Side-chain substitutions in a minibinder directed at a bacterial Smr domain

The target was an Smr domain-containing protein from Gammaproteobacteria, with the sequence: MNDNDIITYCKPGLQKKRFQKLKNGALKIHFEIDLHGKTLAEANDFLDMHIPSLLEKNCNCGLIIHGKGYNSGPGGPKLKSFVQSYLIEHKDTLGFHSASPKDGGTGALYVLFKKHKEEENEKSI

The starting design was a minibinder of 64 residues: QEFEFLDESAALIVLPDGRIVILPASPRLRALLREFRARRGAEAAREFLAEYRRRLARFDRRDQ

Predicted structure:
């Protein structure tokens, strides 16, 4: 994976129109999480700690700043690649796309999650 | 409209539009947050985020 690579993911079932809005930065951004300076283990723990509380507040669209991998050494942007894998494996992820230039470009991504209750609770809301 | 310190691992900023910004804690970040915590309101939150990002951009070349 390269610093300038676009990362993109649209889970089956996410409407294409909604994904286009996510991709273009047209959805309301409820949160930002900044992972600069974290190791992969620290980033994993940080996401595990904060994403659930954000989803409980229905803050399901956000910006994750992972950097361009400038300090990742010869293996490329380890944190960028890690976040991509983390989100693909996360049960609540509906999609993500590298951010537009105004929101960090290829050093950040927009992510859209399911609402927290979709996987485990009846639809009482 | 407010700053909130979650713990030693993270700082939380609530922007005027309701956006929640979660930043990694570091000694430098905590010192900056203390400086701005004495100030209140949306202006202080905006200024803090701008200053944090300015310092991060200069520092960023070795922390990514």
């Amino acid at each position: 994976m390269n610093d300038n690579d676009i990362i993109t993911y649209c889970k089956p079932g996410l409407q294409k129109k909604r994904f286009q809005k996510l991709k273009n930065g047209a959805l309301k951004i409820h949160f930002e999480i900044d992972l600069h300076g974290k190791t992969l283990a620290e980033a994993n723990d940080f996401l595990d700690m904060h994403i659930p509380s954000l989803l409980e507040k229905n803050c399901n669209c956000g910006l994750i700043i992972h950097g361009k991998g400038y300090n990742s050494g010869p293996g490329g942007p380890k944190l960028k690649s890690f976040v991509q894998s983390y989100l693909i494996e996360h049960k609540d992820t509906l999609g993500f796309h590298s951010a537009s230039p105004k929101d960090g470009g290829t050093g950040a991504l927009y992510v859209l999650f399911k609402k927290h209750k979709e996987e485990e609770n009846e639809k009482s809301i | 409209q407010e700053f909130e310190f979650l713990d030693e691992s993270a700082a939380l900023i609530v922007l005027p539009d309701g956006r929640i910004v979660i930043l990694p804690a570091s000694p430098r970040l905590r010192a900056l947050l203390r400086e701005f915590r004495a100030r209140r309101g949306a202006e202080a939150a905006r200024e803090f985020l701008a200053e944090y990002r300015r310092r991060l951009a200069r520092f960023d070349r070795r922390d990514q």

The site on the target comprised a strand (F31, E32, I33 and D34), helical residues (F46, M49, H50, L54 and K57) and loop residues (K28, I29, H30, H36, K38, C59 and Y70). The binder's third strand paired with the target's strand, with binder I20 and I22 forming backbone hydrogen bonds to target H30, E32 and D34. Binder R19 and R53 formed salt bridges with target E32, while binder A10 and I22 rested against target F46. The binder's second helix extended toward target H36 and Y70.

All structures and binding effects described here were computed, and would need to be confirmed by experiment. Each step was compared with the working design, the best one found up to that point.

1. According to the prediction, R to N at position 19 made the binder much worse at holding the target. On the binder's third strand, R19 had hydrogen-bonded to the backbone of target I29, lain along I29, F31 and E32, and formed a salt bridge with E32. With asparagine, the binder could not be placed reliably. A short, neutral side chain presumably lacked both the reach and the charge for this role. The starting design was retained.

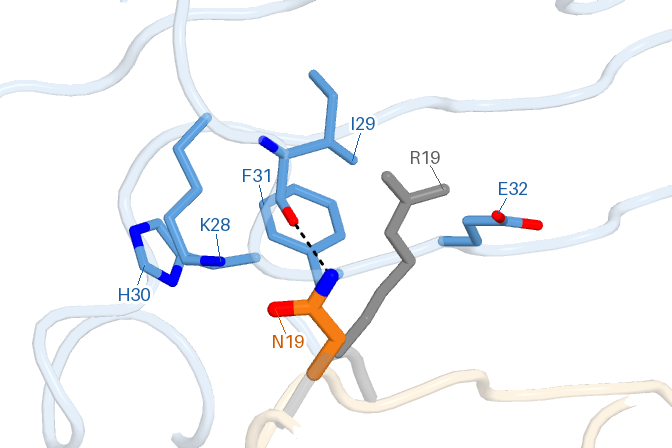
R to N at binder position 19 near target I29, F31 and E32, with the old side chain in gray, the new one in orange and target residues in blue. Only one of the repeated predictions is pictured each time, with dashes for its possible hydrogen bonds; a bond that most other predictions lack is treated as absent in the text.

2. The combination of V to A at position 21, P to S at position 24 and D to A at position 60 was computed to be strongly unfavorable for binding. Binder V21 and P24, on the pairing strand, had touched target E32 and D34 respectively, and helical D60 had hydrogen-bonded to target H36. No dependable complex emerged. Trimming several contacting side chains may have left the interface too sparse, although their separate effects were unknown. The set was discarded.

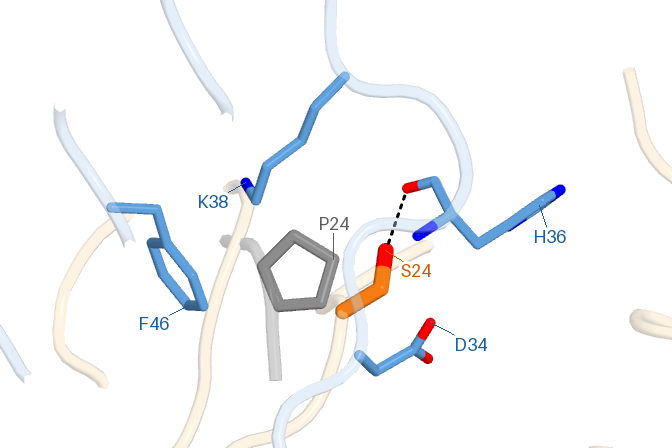
P to S at binder position 24, with target D34, H36, K38 and F46.

3. From what the model indicated, S to T at position 9 likely enhanced binding. This binder loop residue only grazed target K38 and F46, both before and after, so the contacts did not explain the gain. Threonine keeps the hydroxyl and adds a methyl group, which might have steadied the loop. The T9 variant became the working design.

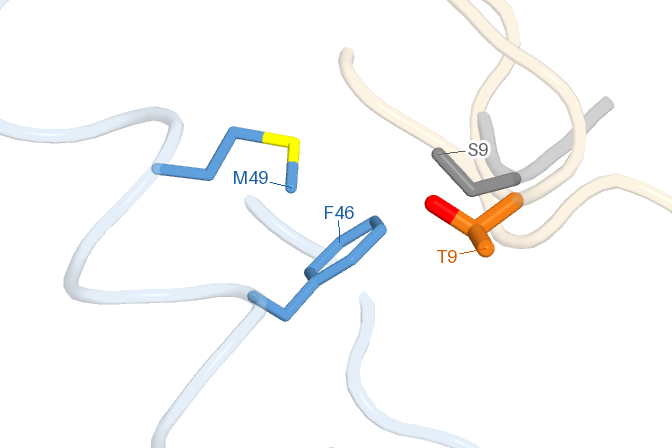
S to T at binder position 9, with target F46 and M49.

4. Once D to L at position 60 was introduced, the design became a weaker binder in the prediction. In the working design, D60 no longer had a persistent partner, whereas leucine settled against target G104 and G107. Nearby, binder L56 moved from target H36 to I65, and binder F59 met target H36 and G67. The second helix thus appeared to sit differently, without benefit from its new contacts. The substitution was not kept at this step.

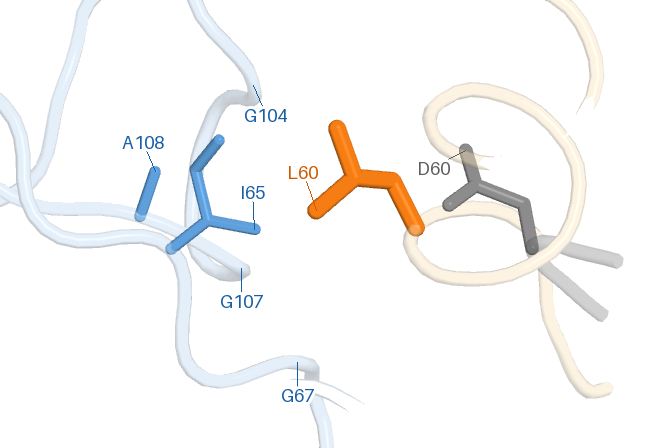
D to L at binder position 60, with the old binder overlaid on the new pose near target I65, G67, G104 and G107.

5. For D to T at position 7, V to Y at position 14 and D to L at position 60 together, the model expected binding to rise sharply. Binder D7, in a loop, had brushed target M49, but none of the new side chains held a lasting target contact. The gain in contact came from binder I22, which now also reached target I33. Since L60 alone had been unfavorable, T7 or Y14 (on the second strand) probably contributed, perhaps by adjusting the binder's own structure, but neither was isolated. All three were carried forward.

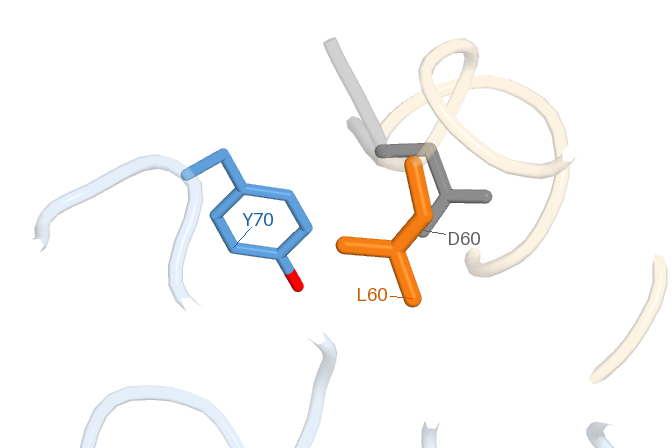
D to L at binder position 60, with target Y70.

6. A to S at position 10 was predicted to leave the binder far less able to hold the target. Like alanine, the serine on the second strand lay against target F46, and it added a hydrogen bond to target H50. Binder L56 and D63 also gained contacts with target I65 and K68. Burying a hydroxyl beside an aromatic ring may have cost more in lost hydration than the hydrogen bond returned. Alanine was retained.

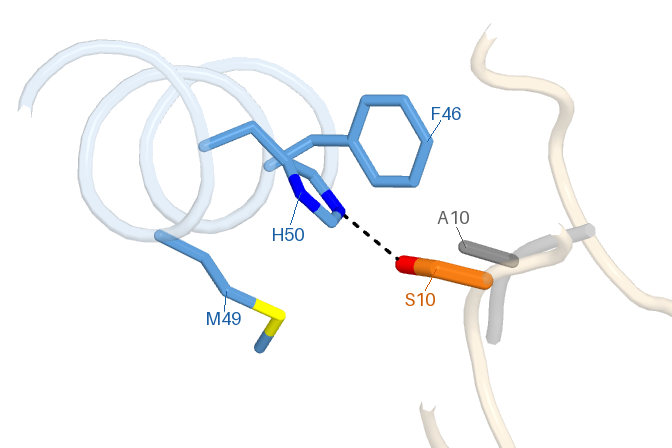
A to S at binder position 10, with target F46, M49 and H50.

7. The computed effect of L to F at position 15 was highly unfavorable for binding. Neither side chain at this second-strand position engaged the target consistently, yet binder R19 lost its nonpolar contacts with target I29 and F31. The larger ring may have disturbed the binder's sheet and displaced the arginine indirectly. The working design was unchanged.

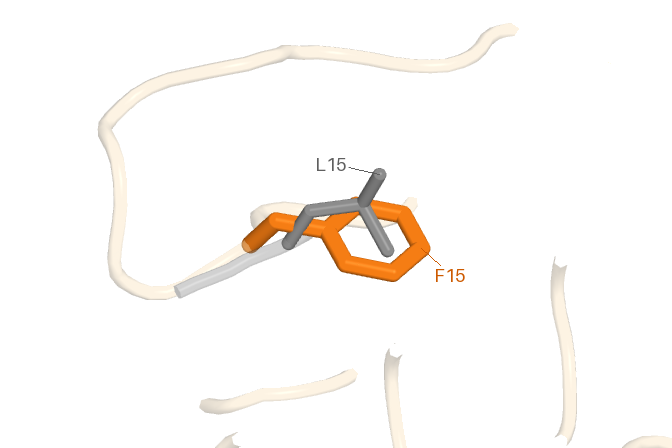
L to F at binder position 15, with no target residue close enough to be drawn.

8. Judging by the model, E to N at position 43 likely strengthened binding. The residue lay in a binder loop and had no stable contact with the target in either form. The interface offered no explanation, although the loss of a negative charge or asparagine's tolerance of tight turns might have mattered. N43 joined T7, T9, Y14 and L60 in the working design.

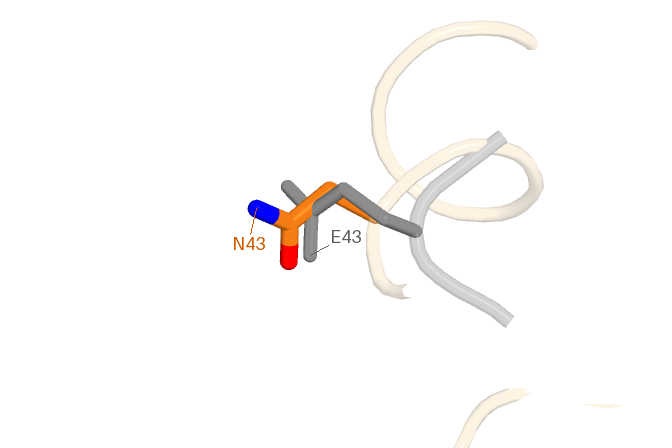
E to N at binder position 43, with no target residue close enough to be drawn.

9. With A to S at position 10, F to W at position 36 and A to P at position 42 introduced, the design became a much weaker predicted binder. S10 again touched target F46 and hydrogen-bonded to target H50. Binder positions 36, in the first helix, and 42, in a loop, stayed clear of the target. The serine could have accounted for the loss, given step 6, but the other substitutions could not be judged separately. None was adopted.

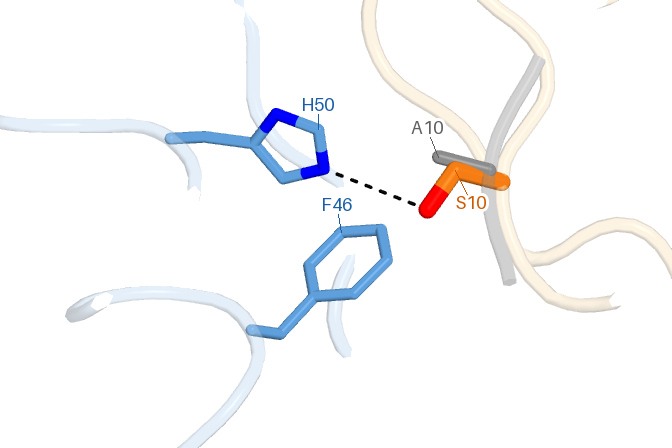
A to S at binder position 10, with target F46 and H50.

10. For Q to N at position 1, A to S at position 10 and L to F at position 15, the model expected binding to fall steeply. Binder positions 1 and 15 remained off the interface, and S10 met target F46 without bonding to H50. Binder R19 lost its hold on target I29 and its nonpolar contact with E32, echoing step 7. New contacts from the second helix to target D34, H36 and I65 evidently did not compensate. The set, which included two substitutions already unfavorable alone, was dropped.

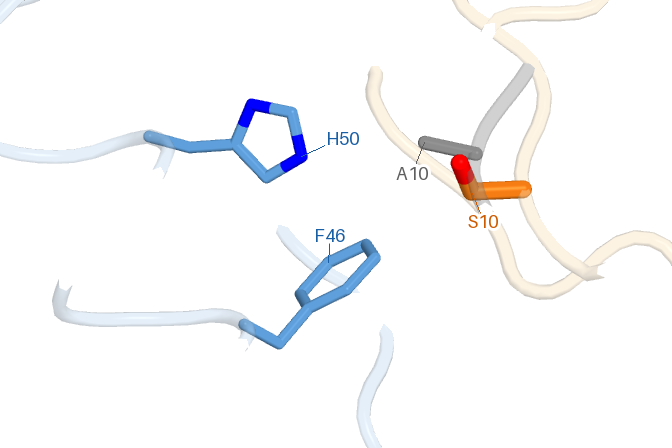
A to S at binder position 10, shown beside target F46 and H50.

11. According to the prediction, I to L at position 20, R to E at position 53 and Q to E at position 64 made the binder far poorer at holding the target. L20 preserved the backbone hydrogen bonds to target H30 and E32. However, E53 gave up the salt bridge with target E32, and E64 lost a glancing contact with target Y70. Binder R19 and P24 also drew away from target H30 and K38. Charge reversal near an acidic strand was a plausible cause, though it was not tested alone. The working design stood.

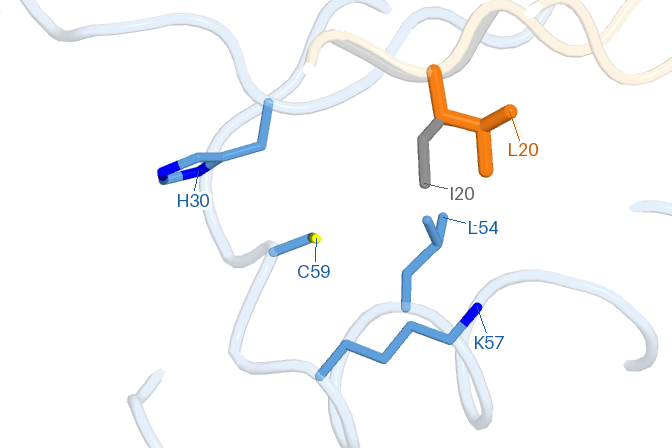
I to L at binder position 20, with target H30, L54, K57 and C59.

12. A to S at position 10, now made alone in the design carrying N43, had a strongly unfavorable computed effect on binding. Serine again lay on target F46 and hydrogen-bonded to H50. Binder Y52 and L56 gained contacts with target D34 and I65, while binder R19 lost one with target H30. The agreement with step 6 supported the inference that this spot suited a methyl group better than a polar one. A10 remained.

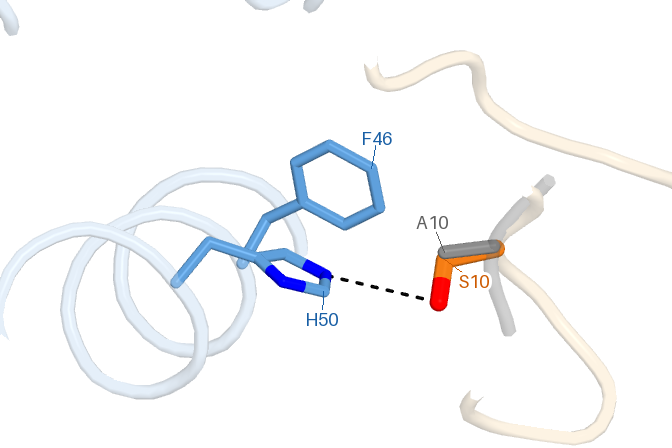
A to S at binder position 10, next to target F46 and H50.

13. From what the model indicated, T to D at position 9, L to V at position 49 and R to E at position 58 likely had little joint effect on binding. D9 still skimmed target F46 and M49, though no longer K38, and binder positions 49 and 58, in the second helix, had no regular target partner. Binder R53 gained a salt bridge with target D34, and binder L60 reached target H36. These peripheral positions appeared tolerant, unless opposing effects had cancelled. The substitutions were not carried forward.

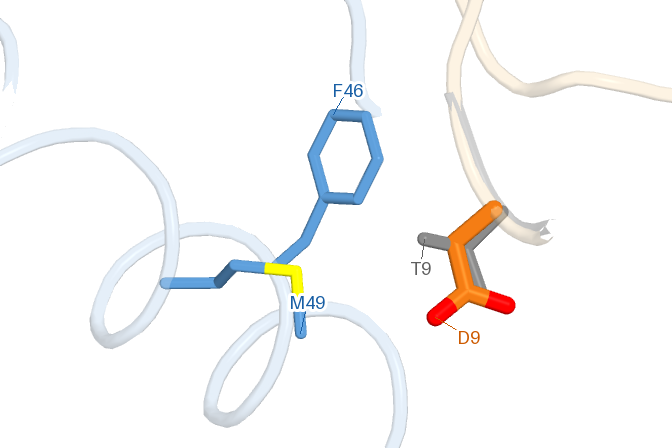
T to D at binder position 9, with target F46 and M49.

14. Once I to S at position 20 was introduced, the design was modelled as a far weaker binder. Binder I20 had hydrogen-bonded through its backbone to target H30 and E32, but the serine variant yielded no trustworthy placement. Serine has the same backbone groups, so the side chain evidently mattered. Branched, nonpolar isoleucine favors strand geometry and may have shielded those bonds near target L54, which it had touched in the starting design. It was retained.

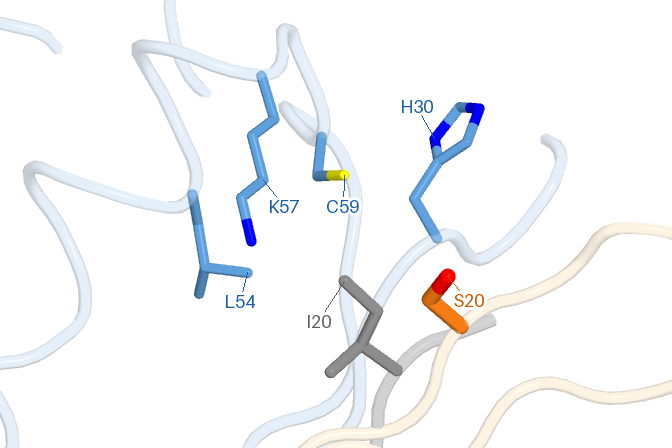
I to S at binder position 20, with target H30, L54, K57 and C59.

15. For L to I at position 12, D to T at position 17 and R to P at position 53, the model expected binding to drop markedly. Binder I12 made firmer contact with target H50 than leucine had, and T17, like the aspartate, only just reached target K28. P53 abolished the salt bridge to target E32, and proline might also have distorted the second helix. This was consistent with step 11, although position 53 was again not isolated. The set was discarded.

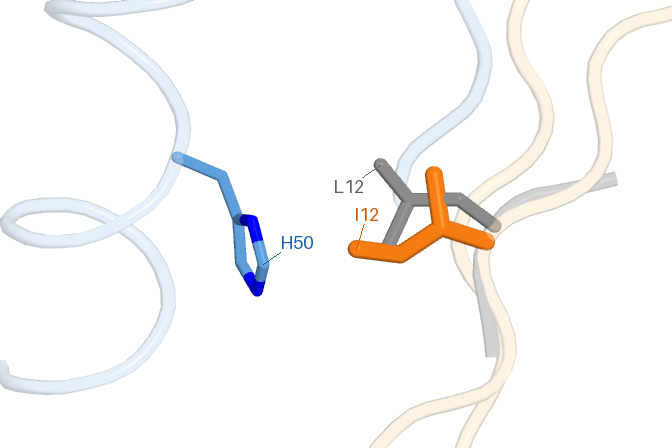
L to I at binder position 12, with target H50.

16. T to I at position 9, R to F at position 19 and Q to I at position 64 were together predicted to loosen the binder's hold greatly. Binder I9 pressed more closely on target F46 and M49, while I64 lost the faint contact with target Y70. F19 covered target I29 through E32 as arginine had, but could form neither the hydrogen bond to I29 nor the salt bridge to E32. Taken with step 1, this suggested that bulk could not replace arginine's polar interactions, though the accompanying substitutions may have contributed. None was kept.

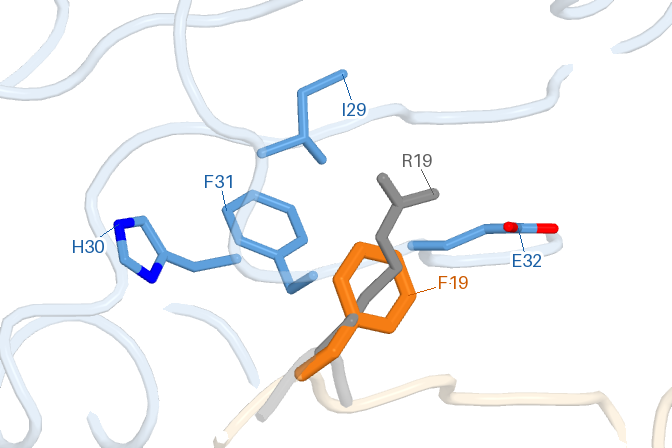
R to F at binder position 19, with target I29, H30, F31 and E32.

17. The computed effect of S to T at position 26 was essentially neutral for binding. Neither residue in this binder loop maintained contact with the target. Elsewhere, binder Y52 gained a hydrogen bond to target D34, and binder P24 lost contact with target K38. A conservative exchange off the interface was apparently tolerated, and the working design stayed as it was.

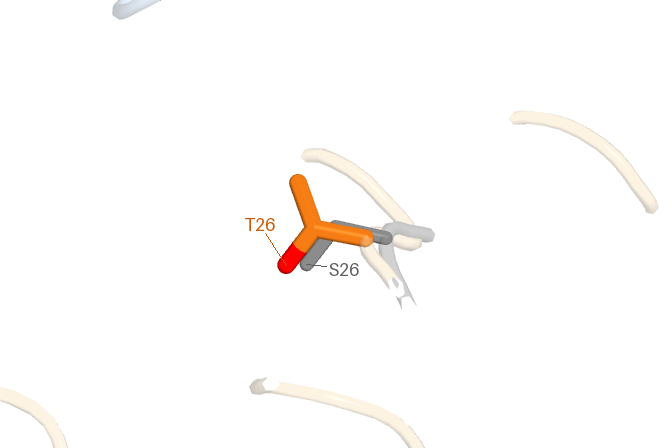
S to T at binder position 26, with no target residue close enough to be drawn.

The best design overall was the one reached at step 8, carrying T7, T9, Y14, N43 and L60. It was predicted to bind far better than the starting design, and its interface was modelled with confidence. Its sequence was: QEFEFLTETAALIYLPDGRIVILPASPRLRALLREFRARRGANAAREFLAEYRRRLARFLRRDQ

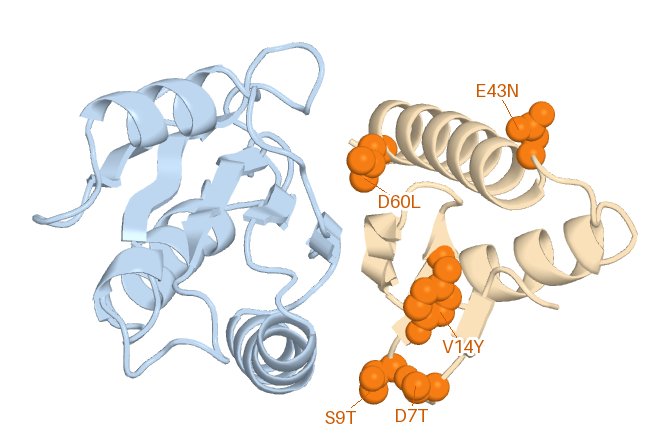
The whole final complex, with the target in pale blue, the binder in pale orange and the side chains that differ from the start as orange spheres.

The predictions favored a binder that paired its strand, positions 19 to 24, with target H30 to D34. Position 19 was best served by arginine, which reached both the backbone of target I29 and the charge of E32. Nonpolar, branched side chains suited positions 20 and 22, with I22 lying against target I33, F46, H50 and L54, although position 22 was never varied. Binder V21, L23, P24 and L56 supplied further contact with target E32, D34, K38 and H36. Small, nonpolar alanine was preferred at position 10, against target F46, and the evidence from combined substitutions pointed to a positive charge at position 53, facing target E32.

The predictions argued against serine at positions 10 and 20, phenylalanine at position 15, and the replacement of either arginine paired with target E32. Additional contacts did not by themselves signal improvement. The computed gains came from substitutions at the margin of the interface or away from it, which left the paired strand and its neighboring side chains intact.